The target was a plasmid stabilization protein from the Microgenomates group: MYEVYFSRTFDRNLKKIVKNNPKLKIKLRHQIELLSTNPKHPSLRLHKLSGENNWSISITSDIRIIFTIEENRILFNRIGSHDEVY

The starting binder was a nanobody (VHH): EVQLVESGGGLVQPGGSLTLSCAASGSTSGIQDMAWYRQAPGKKRELVAGISRGGSTIYMDSVKGRFTISRDNAKNSVYLQMNSLRAEDTAVYYCAASHEPLPVLDVDYWGQGTLVTVSS

Folding the sequences together gives this model.
């Protein structure tokens, strides 16, 4: 099981993006739980990105989380639409 | 209705340690996640660490390796062990509880806050 950390940028992004969006909150819960328990699950659409240990997963078809992995630790860096995070 | 009562705040020198405690009482069976937030003067209240009923944790990156959140479900209590304290950790620390899981925690219940001051 990974230890999870978050940046202040992620926290601000998250609060903004989930404001008045209960469907997105539900999907976020599911996808983050999946990442913690089964990171190979196809619905995550896990992608390796440029840069050391830099990855993304899908929350919705438009919304992704950008994170880094080091050993048993995950750092959530950004969340947002495809155009905003890539 | 849930009540949260914090304790353990105080004045400490840089590099020192404190343990914060928070006890929940009332209708606690619906609580999924508990957390610690903090608010420094002039700043927004921010999530420091959270813990699920099953023990999964999340931390603000600036407290990595220094703070540890833990939970005793039988006592409906959450703790924050704070080590290697720095001046920037000075804040009022608030216990929080939610019916929702991390990290999209909407806080349903707040404690009164306990002041932590890190000063020479």
């Amino acid at each position: 099981m990974y230890e999870v950390y978050f940046s202040r940028t992620f926290d601000r992004n998250l609060k903004k993006i989930v404001k008045n969006n209960p469907k997105l909150k539900i999907k976020l819960r599911h996808q983050i739980e999946l990442l913690s328990t089964n990171p190979k699950h196809p619905s995550l659409r896990l992608h390796k990105l440029s840069g050391e240990n830099n990855w993304s997963i899908s929350i919705t078809s438009d919304i992704r989380i950008i994170f880094t992995i080091e050993e048993n630790r995950i750092l959530f860096n950004r969340i947002g639409s495809h155009d905003e995070v890539y | 209705e849930v009540q949260l009562v914090e304790s353990g705040g105080g004045l400490v020198q840089p590099g020192g340690s404190l343990t914060l405690s928070c006890a929940a009482s009332g209708s606690t069976s619906g609580i999924q996640d508990m957390a610690w937030y903090r608010q420094a003067p002039g700043k927004k209240r921010e999530l420091v660490a959270g813990i699920s009923r099953g023990g999964s944790t999340i931390y603000m990156d600036s407290v990595k390796g220094r703070f540890t959140i833990s939970r005793d479900n039988a006592k409906n209590s959450v703790y924050l062990q704070m080590n290697s304290l720095r001046a920037e950790d000075t804040a009022v620390y608030y216990c929080a509880a939610s019916h929702e899981p991390l990290p999209v925690l909407d806080v349903d219940y707040w404690g009164q806050g306990t002041l932590v001051t890190v000063s020479s």

The site combined target strand residues, including Val4, Tyr5 and Phe6, with helical residues between Arg8 and Ser36. In the binder's CDR2 loop, Ile58 rested on target Val4 and Phe6, while Tyr59 hydrogen-bonded to both, backbone to backbone. CDR3 lay against the helices, where binder Asp106 formed a salt bridge with target Lys25. Numbering runs sequentially along each chain and follows no antibody scheme.

All structures and binding effects described here were computed, not measured in a laboratory. Each round altered the best design so far, called the template, and substitutions were carried forward only when predicted binding improved.

## Round 1: P103M and D106N

P103M and D106N in the binder produced looser predicted binding than the template. Binder Pro103 had no lasting partner, but Asp106 had paired with target Lys25, and neutral asparagine cannot form a salt bridge. That may explain the loss, although the variant could not be placed reliably on the target.

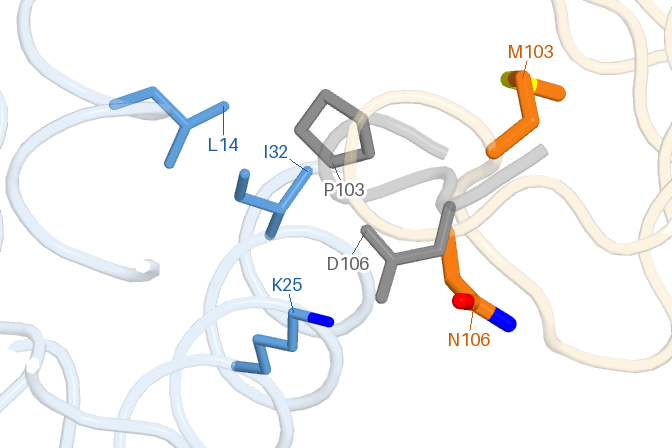
P103M and D106N, with old side chains in gray, new ones in orange, and target Leu14, Lys25 and Ile32 in blue. Here and below, any dashes link polar atoms that lie close in one sampled model; the text goes by what most predictions agree on, which may be fewer bonds.

## Round 2: I58R and P101W

The I58R/P101W variant was predicted to bind far less strongly than the template. Binder Ile58 had lain on target Val4 and Phe6, and binder Pro101 against target Arg29. No dependable complex emerged, so either a charge on that hydrophobic patch or tryptophan's bulk could have been responsible.

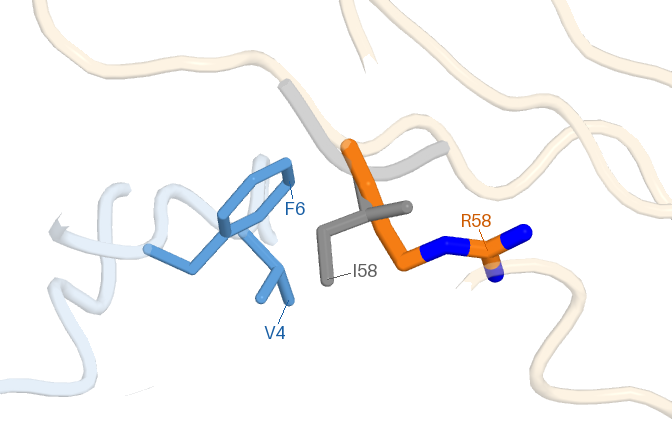
I58R beside target Val4 and Phe6.

## Round 3: S56F and P103F

Modelling of S56F with P103F indicated improved binding. Neither original residue had held a consistent contact. Binder Phe56 now packed against target Val4, Ile32, Glu33 and Ser36, while binder Phe103 lay against target Arg29. Both rings plausibly helped by burying exposed surface, and both entered the template.

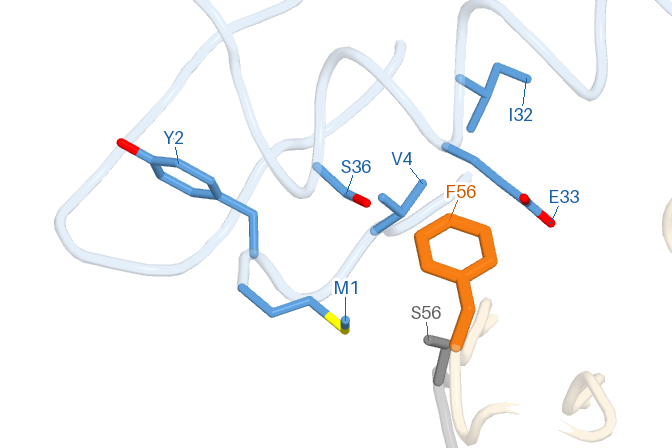
S56F with target Val4, Ile32, Glu33 and Ser36.

## Round 4: P101A and L102I

Introducing P101A and L102I left predicted affinity about unchanged. Binder Pro101 had only grazed target Arg29, whereas alanine packed against it and hydrogen-bonded to it through the backbone. Binder Ile102 reached target Lys25, where leucine had lacked a regular partner. These added contacts brought no clear benefit, and the template stayed.

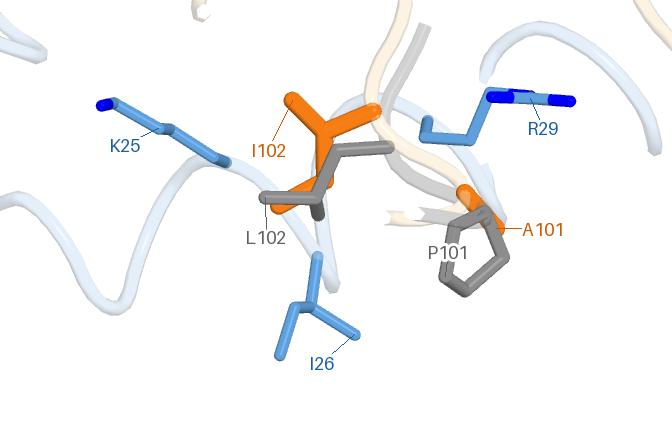
P101A and L102I near target Lys25, Ile26 and Arg29.

## Round 5: D33S and T57D

Benchmarked against the template, the D33S/T57D variant ranked far lower for predicted binding. Binder Asp33, in CDR1, had formed a salt bridge with target Arg29, and binder Thr57 had brushed target Val4. Removing a paired charge and adding one near a hydrophobic residue could both be costly, but the new arrangement was too uncertain to interpret.

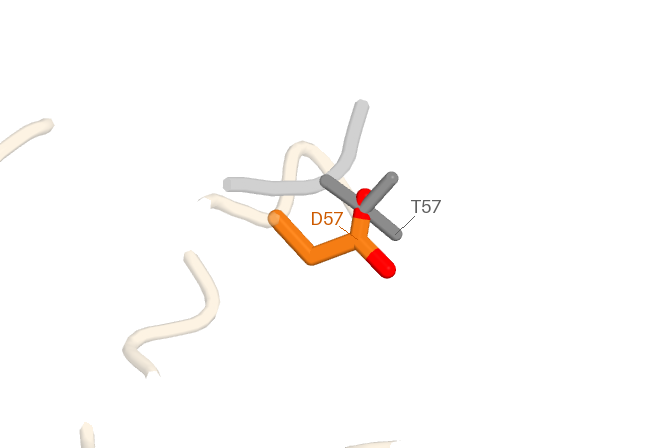
T57D, with no target residue near enough to draw.

## Round 6: F103Y and D106Y

Compared with the template, F103Y and D106Y produced looser modelled binding. Binder Tyr103 stayed on target Arg29 and also reached Ile32. Binder Tyr106 still touched target Lys25, but packing replaced the salt bridge. As in round 1, the lost negative charge was a plausible cause, though neither round isolated it.

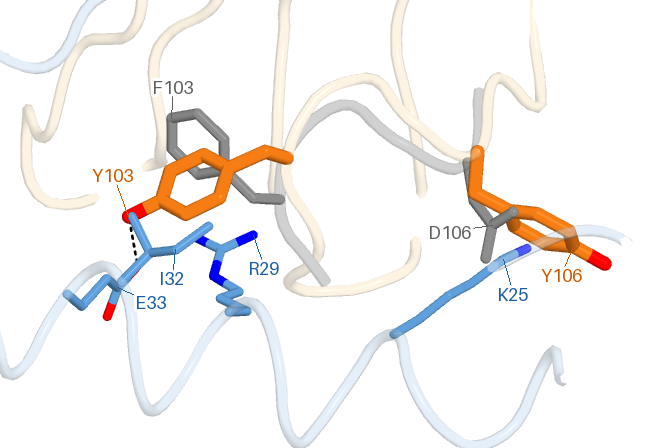
F103Y and D106Y with target Lys25, Arg29 and Ile32.

## Round 7: D33S and S52Q

The D33S/S52Q variant was computed to bind less strongly than the template. Binder Ser33 gave up the salt bridge to target Arg29, and binder Gln52 lost serine's faint touch on the same residue. Contacts gained elsewhere, including a salt bridge from binder Glu46 to target Arg8, did not compensate. Both D33S variants had fared poorly, suggesting that Arg29 favored an acidic partner.

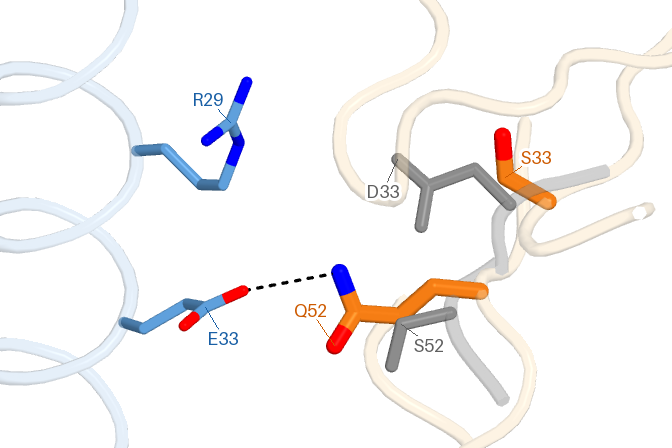
D33S and S52Q near target Arg29 and Glu33.

## Round 8: T57A and L105Y

For T57A with L105Y, the prediction was improved binding. Binder Leu105 had rested on target Val18; tyrosine instead packed against target Asp11 and Lys15 and hydrogen-bonded to Asp11. A ring tipped with a hydroxyl suits such a charged surface. Binder position 57 still only skimmed target Val4, making tyrosine the likelier contributor, although binder Leu102 also gained contact with target Leu28 and Arg29. Both substitutions were kept.

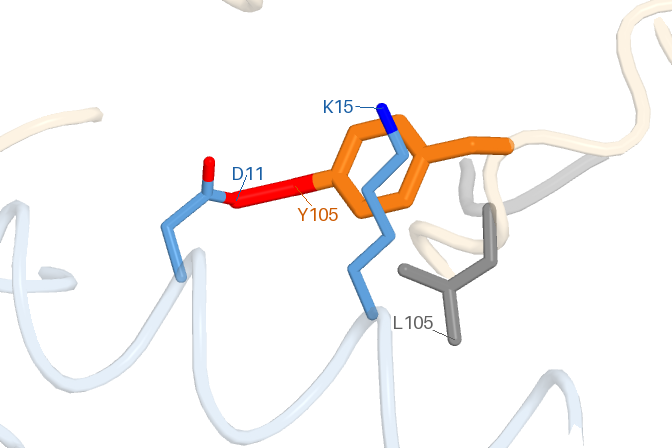
L105Y with target Asp11 and Lys15, the old binder superimposed on the new pose.

## Round 9: F56Q and I58M

Introducing F56Q and I58M greatly decreased predicted affinity. Binder Met58 retained isoleucine's contacts with target Val4 and Phe6. Binder Gln56, however, left target Val4, Ile32 and Glu33, touching Met1 and hydrogen-bonding to Ser36 and the Tyr2 backbone instead. Those polar bonds apparently could not replace the ring's packing.

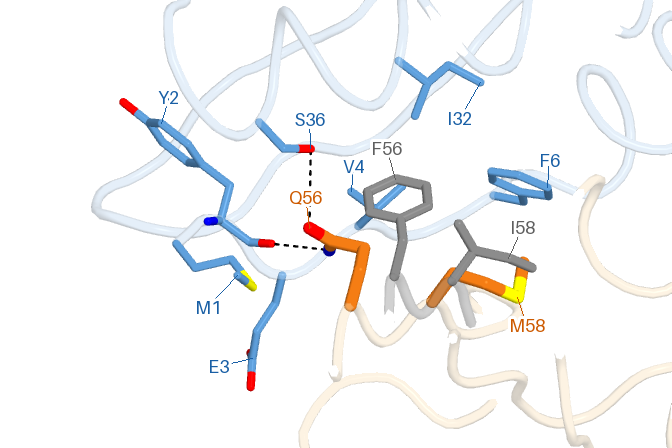
F56Q and I58M with target Met1, Tyr2, Val4, Phe6, Ile32 and Ser36.

## Round 10: L102F

Against the template, L102F ranked about equally for predicted binding. Binder Leu102 had contacted target Lys25, Leu28 and Arg29, while phenylalanine contacted target Leu14 and Leu28. The new hydrophobic contact seemingly just offset those surrendered, and leucine stayed.

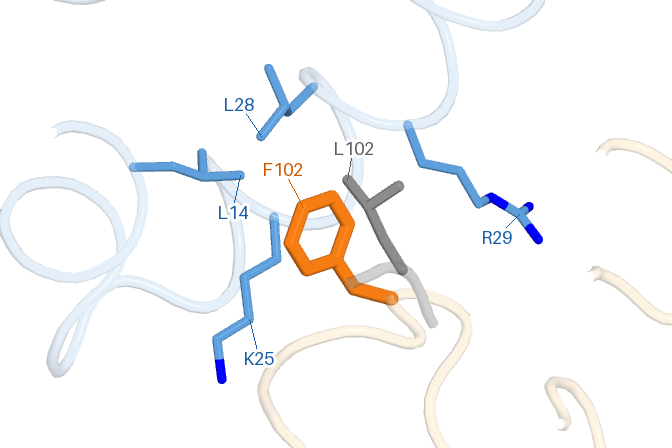
L102F among target Leu14, Lys25, Leu28 and Arg29.

## Round 11: F56Q and I58V

F56Q and I58V produced looser computed binding than the template. Binder Val58 preserved the packing on target Val4 and Phe6, whereas binder Gln56 traded the ring's contacts for a hydrogen bond to target Ser36. Glutamine was again the likelier liability.

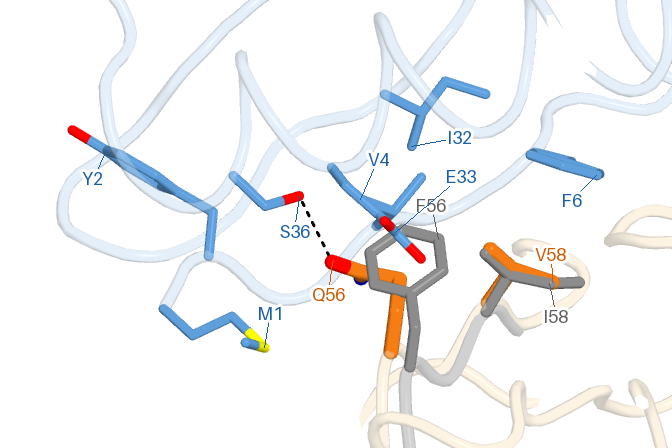
F56Q and I58V with target Val4, Phe6, Ile32, Glu33 and Ser36.

## Round 12: F56P

The F56P variant was predicted to bind far less strongly than the template. Binder Pro56 touched target Val4 and Ser36 but did not reach Ile32 or Glu33. A new backbone hydrogen bond between binder Ala57 and target Val4 did not rescue it. This single substitution showed that the position mattered, although proline's backbone constraint may have added to the cost of losing the aromatic ring.

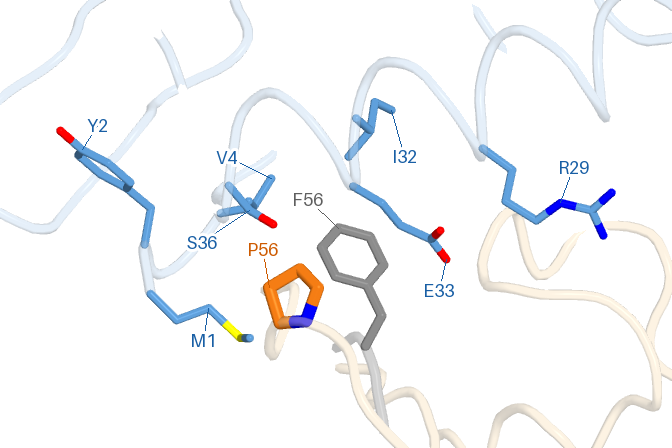
F56P near target Val4, Ile32, Glu33 and Ser36.

## Round 13: I58V and V104G

Modelling of I58V with V104G indicated improved binding. Binder Val58 covered target Val4 and Phe6 as isoleucine had, and binder position 104 had no persistent contact before or after. Elsewhere, binder Met60 met target Arg8, and binder Leu102 left target Arg29. The contacts did not explain the gain; perhaps glycine let CDR3 settle more comfortably. Both substitutions joined the template.

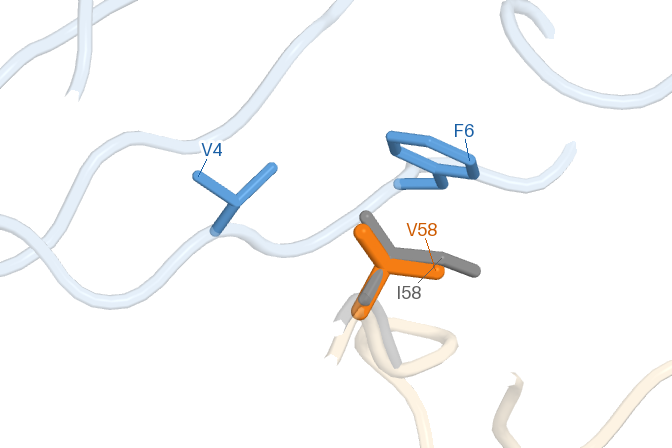
I58V against target Val4 and Phe6.

## Round 14: A57W and F103M

Introducing A57W and F103M sharply decreased predicted affinity. Binder Trp57 reached target Met1 and Glu3, where alanine had merely brushed Val4. Binder Phe103 had by now settled among target Phe6, Arg29 and Ile32, but methionine lay against target Leu14 and Lys25 instead. Vacating that spot between strand and helix probably hurt, though tryptophan may have contributed.

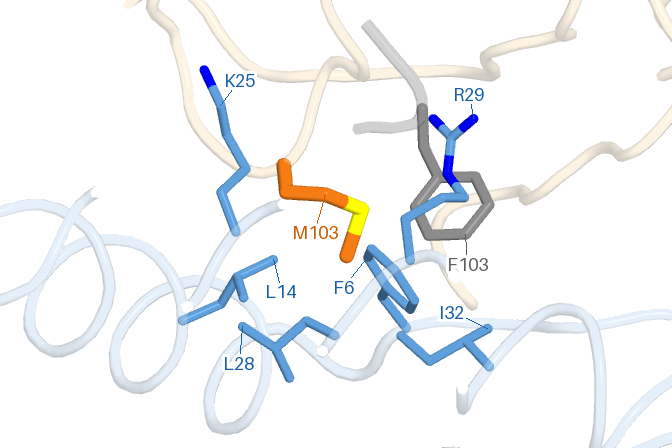
F103M with target Phe6, Leu14, Lys25, Arg29 and Ile32, the old binder superimposed on the new pose.

## Round 15: Y59I and P101Q

Benchmarked against the template, Y59I/P101Q ranked about equally for modelled binding. Binder Ile59 kept the backbone hydrogen bonds to target Val4 and Phe6 and the packing on Tyr5. Binder Gln101 kept proline's backbone bond to target Arg29 and added packing there. Reliance on backbone atoms probably explained the tolerance at both positions. Neither substitution was retained.

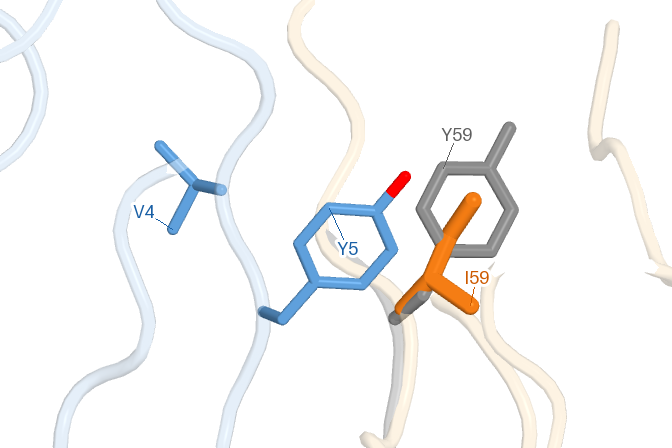
Y59I beside target Val4 and Tyr5.

## Round 16: F56R and L102H

F56R and L102H produced far looser predicted binding than the template. Binder Phe56 had covered the patch around target Val4 and Ile32, and binder Leu102 had leaned on target Val18 and Lys25. Making both positions polar presumably disrupted this packing, but there was no trustworthy structure to inspect.

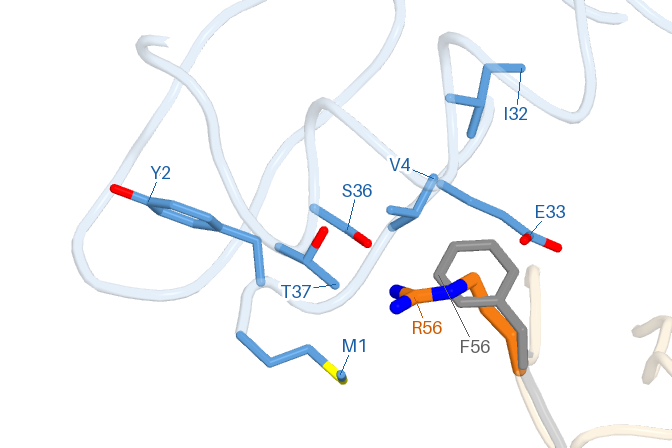
F56R with target Val4, Ile32, Glu33 and Ser36, the variant superimposed on the earlier pose.

## Round 17: A57G and V58G

The A57G/V58G variant was computed to bind much less strongly than the template. Binder position 57 remained marginal, but Gly58 scarcely reached target Val4 and Phe6, which valine had covered. The missing side chain probably left a gap, and adjacent glycines may also have loosened the backbone.

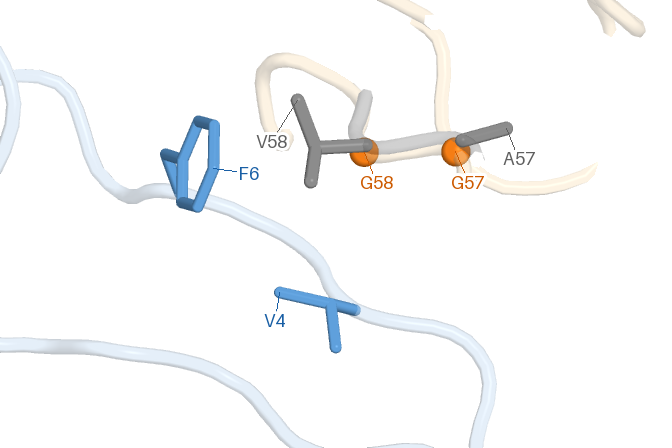
A57G and V58G beside target Val4 and Phe6.

## Round 18: L102F

For L102F, the prediction was improved binding. Binder Phe102 kept leucine's contacts with target Val18 and Lys25 and added Leu14 and Leu28, so it was retained. In round 10 the same substitution had only exchanged contacts. The templates differed by I58V and V104G, and the nearby glycine may have helped the ring fit.

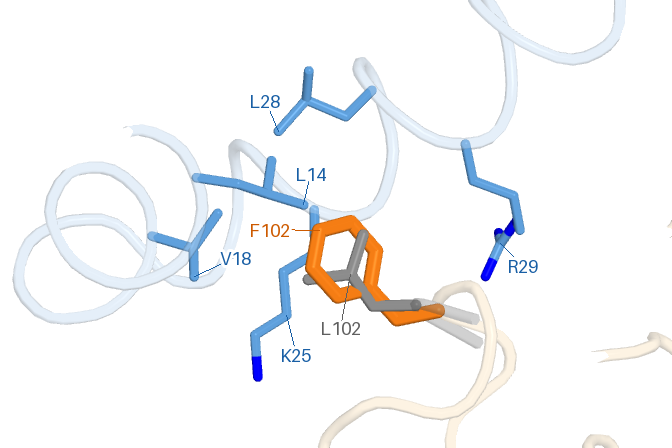
L102F among target Leu14, Val18, Lys25, Leu28 and Arg29.

## The final design

The best design carried S56F, T57A, I58V, L102F, P103F, V104G and L105Y: EVQLVESGGGLVQPGGSLTLSCAASGSTSGIQDMAWYRQAPGKKRELVAGISRGGFAVYMDSVKGRFTISRDNAKNSVYLQMNSLRAEDTAVYYCAASHEPFFGYDVDYWGQGTLVTVSS

It was predicted to bind far better than the starting nanobody, with a confidently modelled interface.

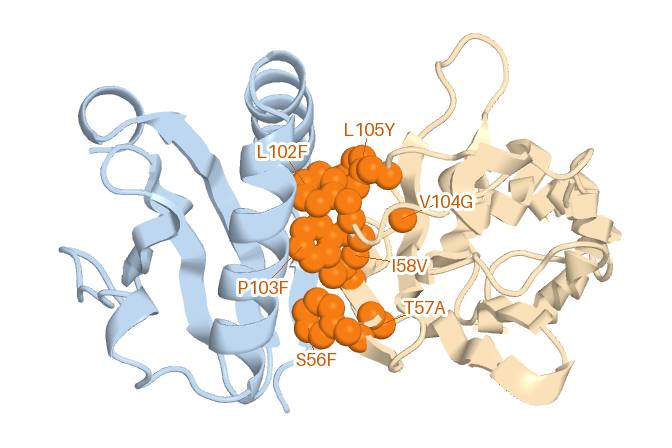
The final complex, with the target in pale blue, the binder in pale orange and the changed side chains as orange spheres.

Along the target's strand, the predictions favored backbone hydrogen bonds from binder positions 59 and 61, supported by a branched hydrophobic residue at 58 over target Val4 and Phe6. They favored phenylalanine at binder position 56, spanning target Val4 and the helix around Ile32.

In CDR3, they favored aromatic residues: Phe102 on target Leu14, Val18 and Leu28, Phe103 among target Phe6, Arg29 and Ile32, and Tyr105 hydrogen-bonded to target Asp11. Binder Asp106 and Asp33 appeared worth keeping as acidic partners for target Lys25 and Arg29, although that evidence came from paired substitutions and the Asp33 bridge was not among the final contacts. Binder positions 59 and 101 tolerated some change.

The predictions argued against polar residues or proline at binder position 56, arginine or glycine at 58, methionine at 103, and the loss of either aspartate.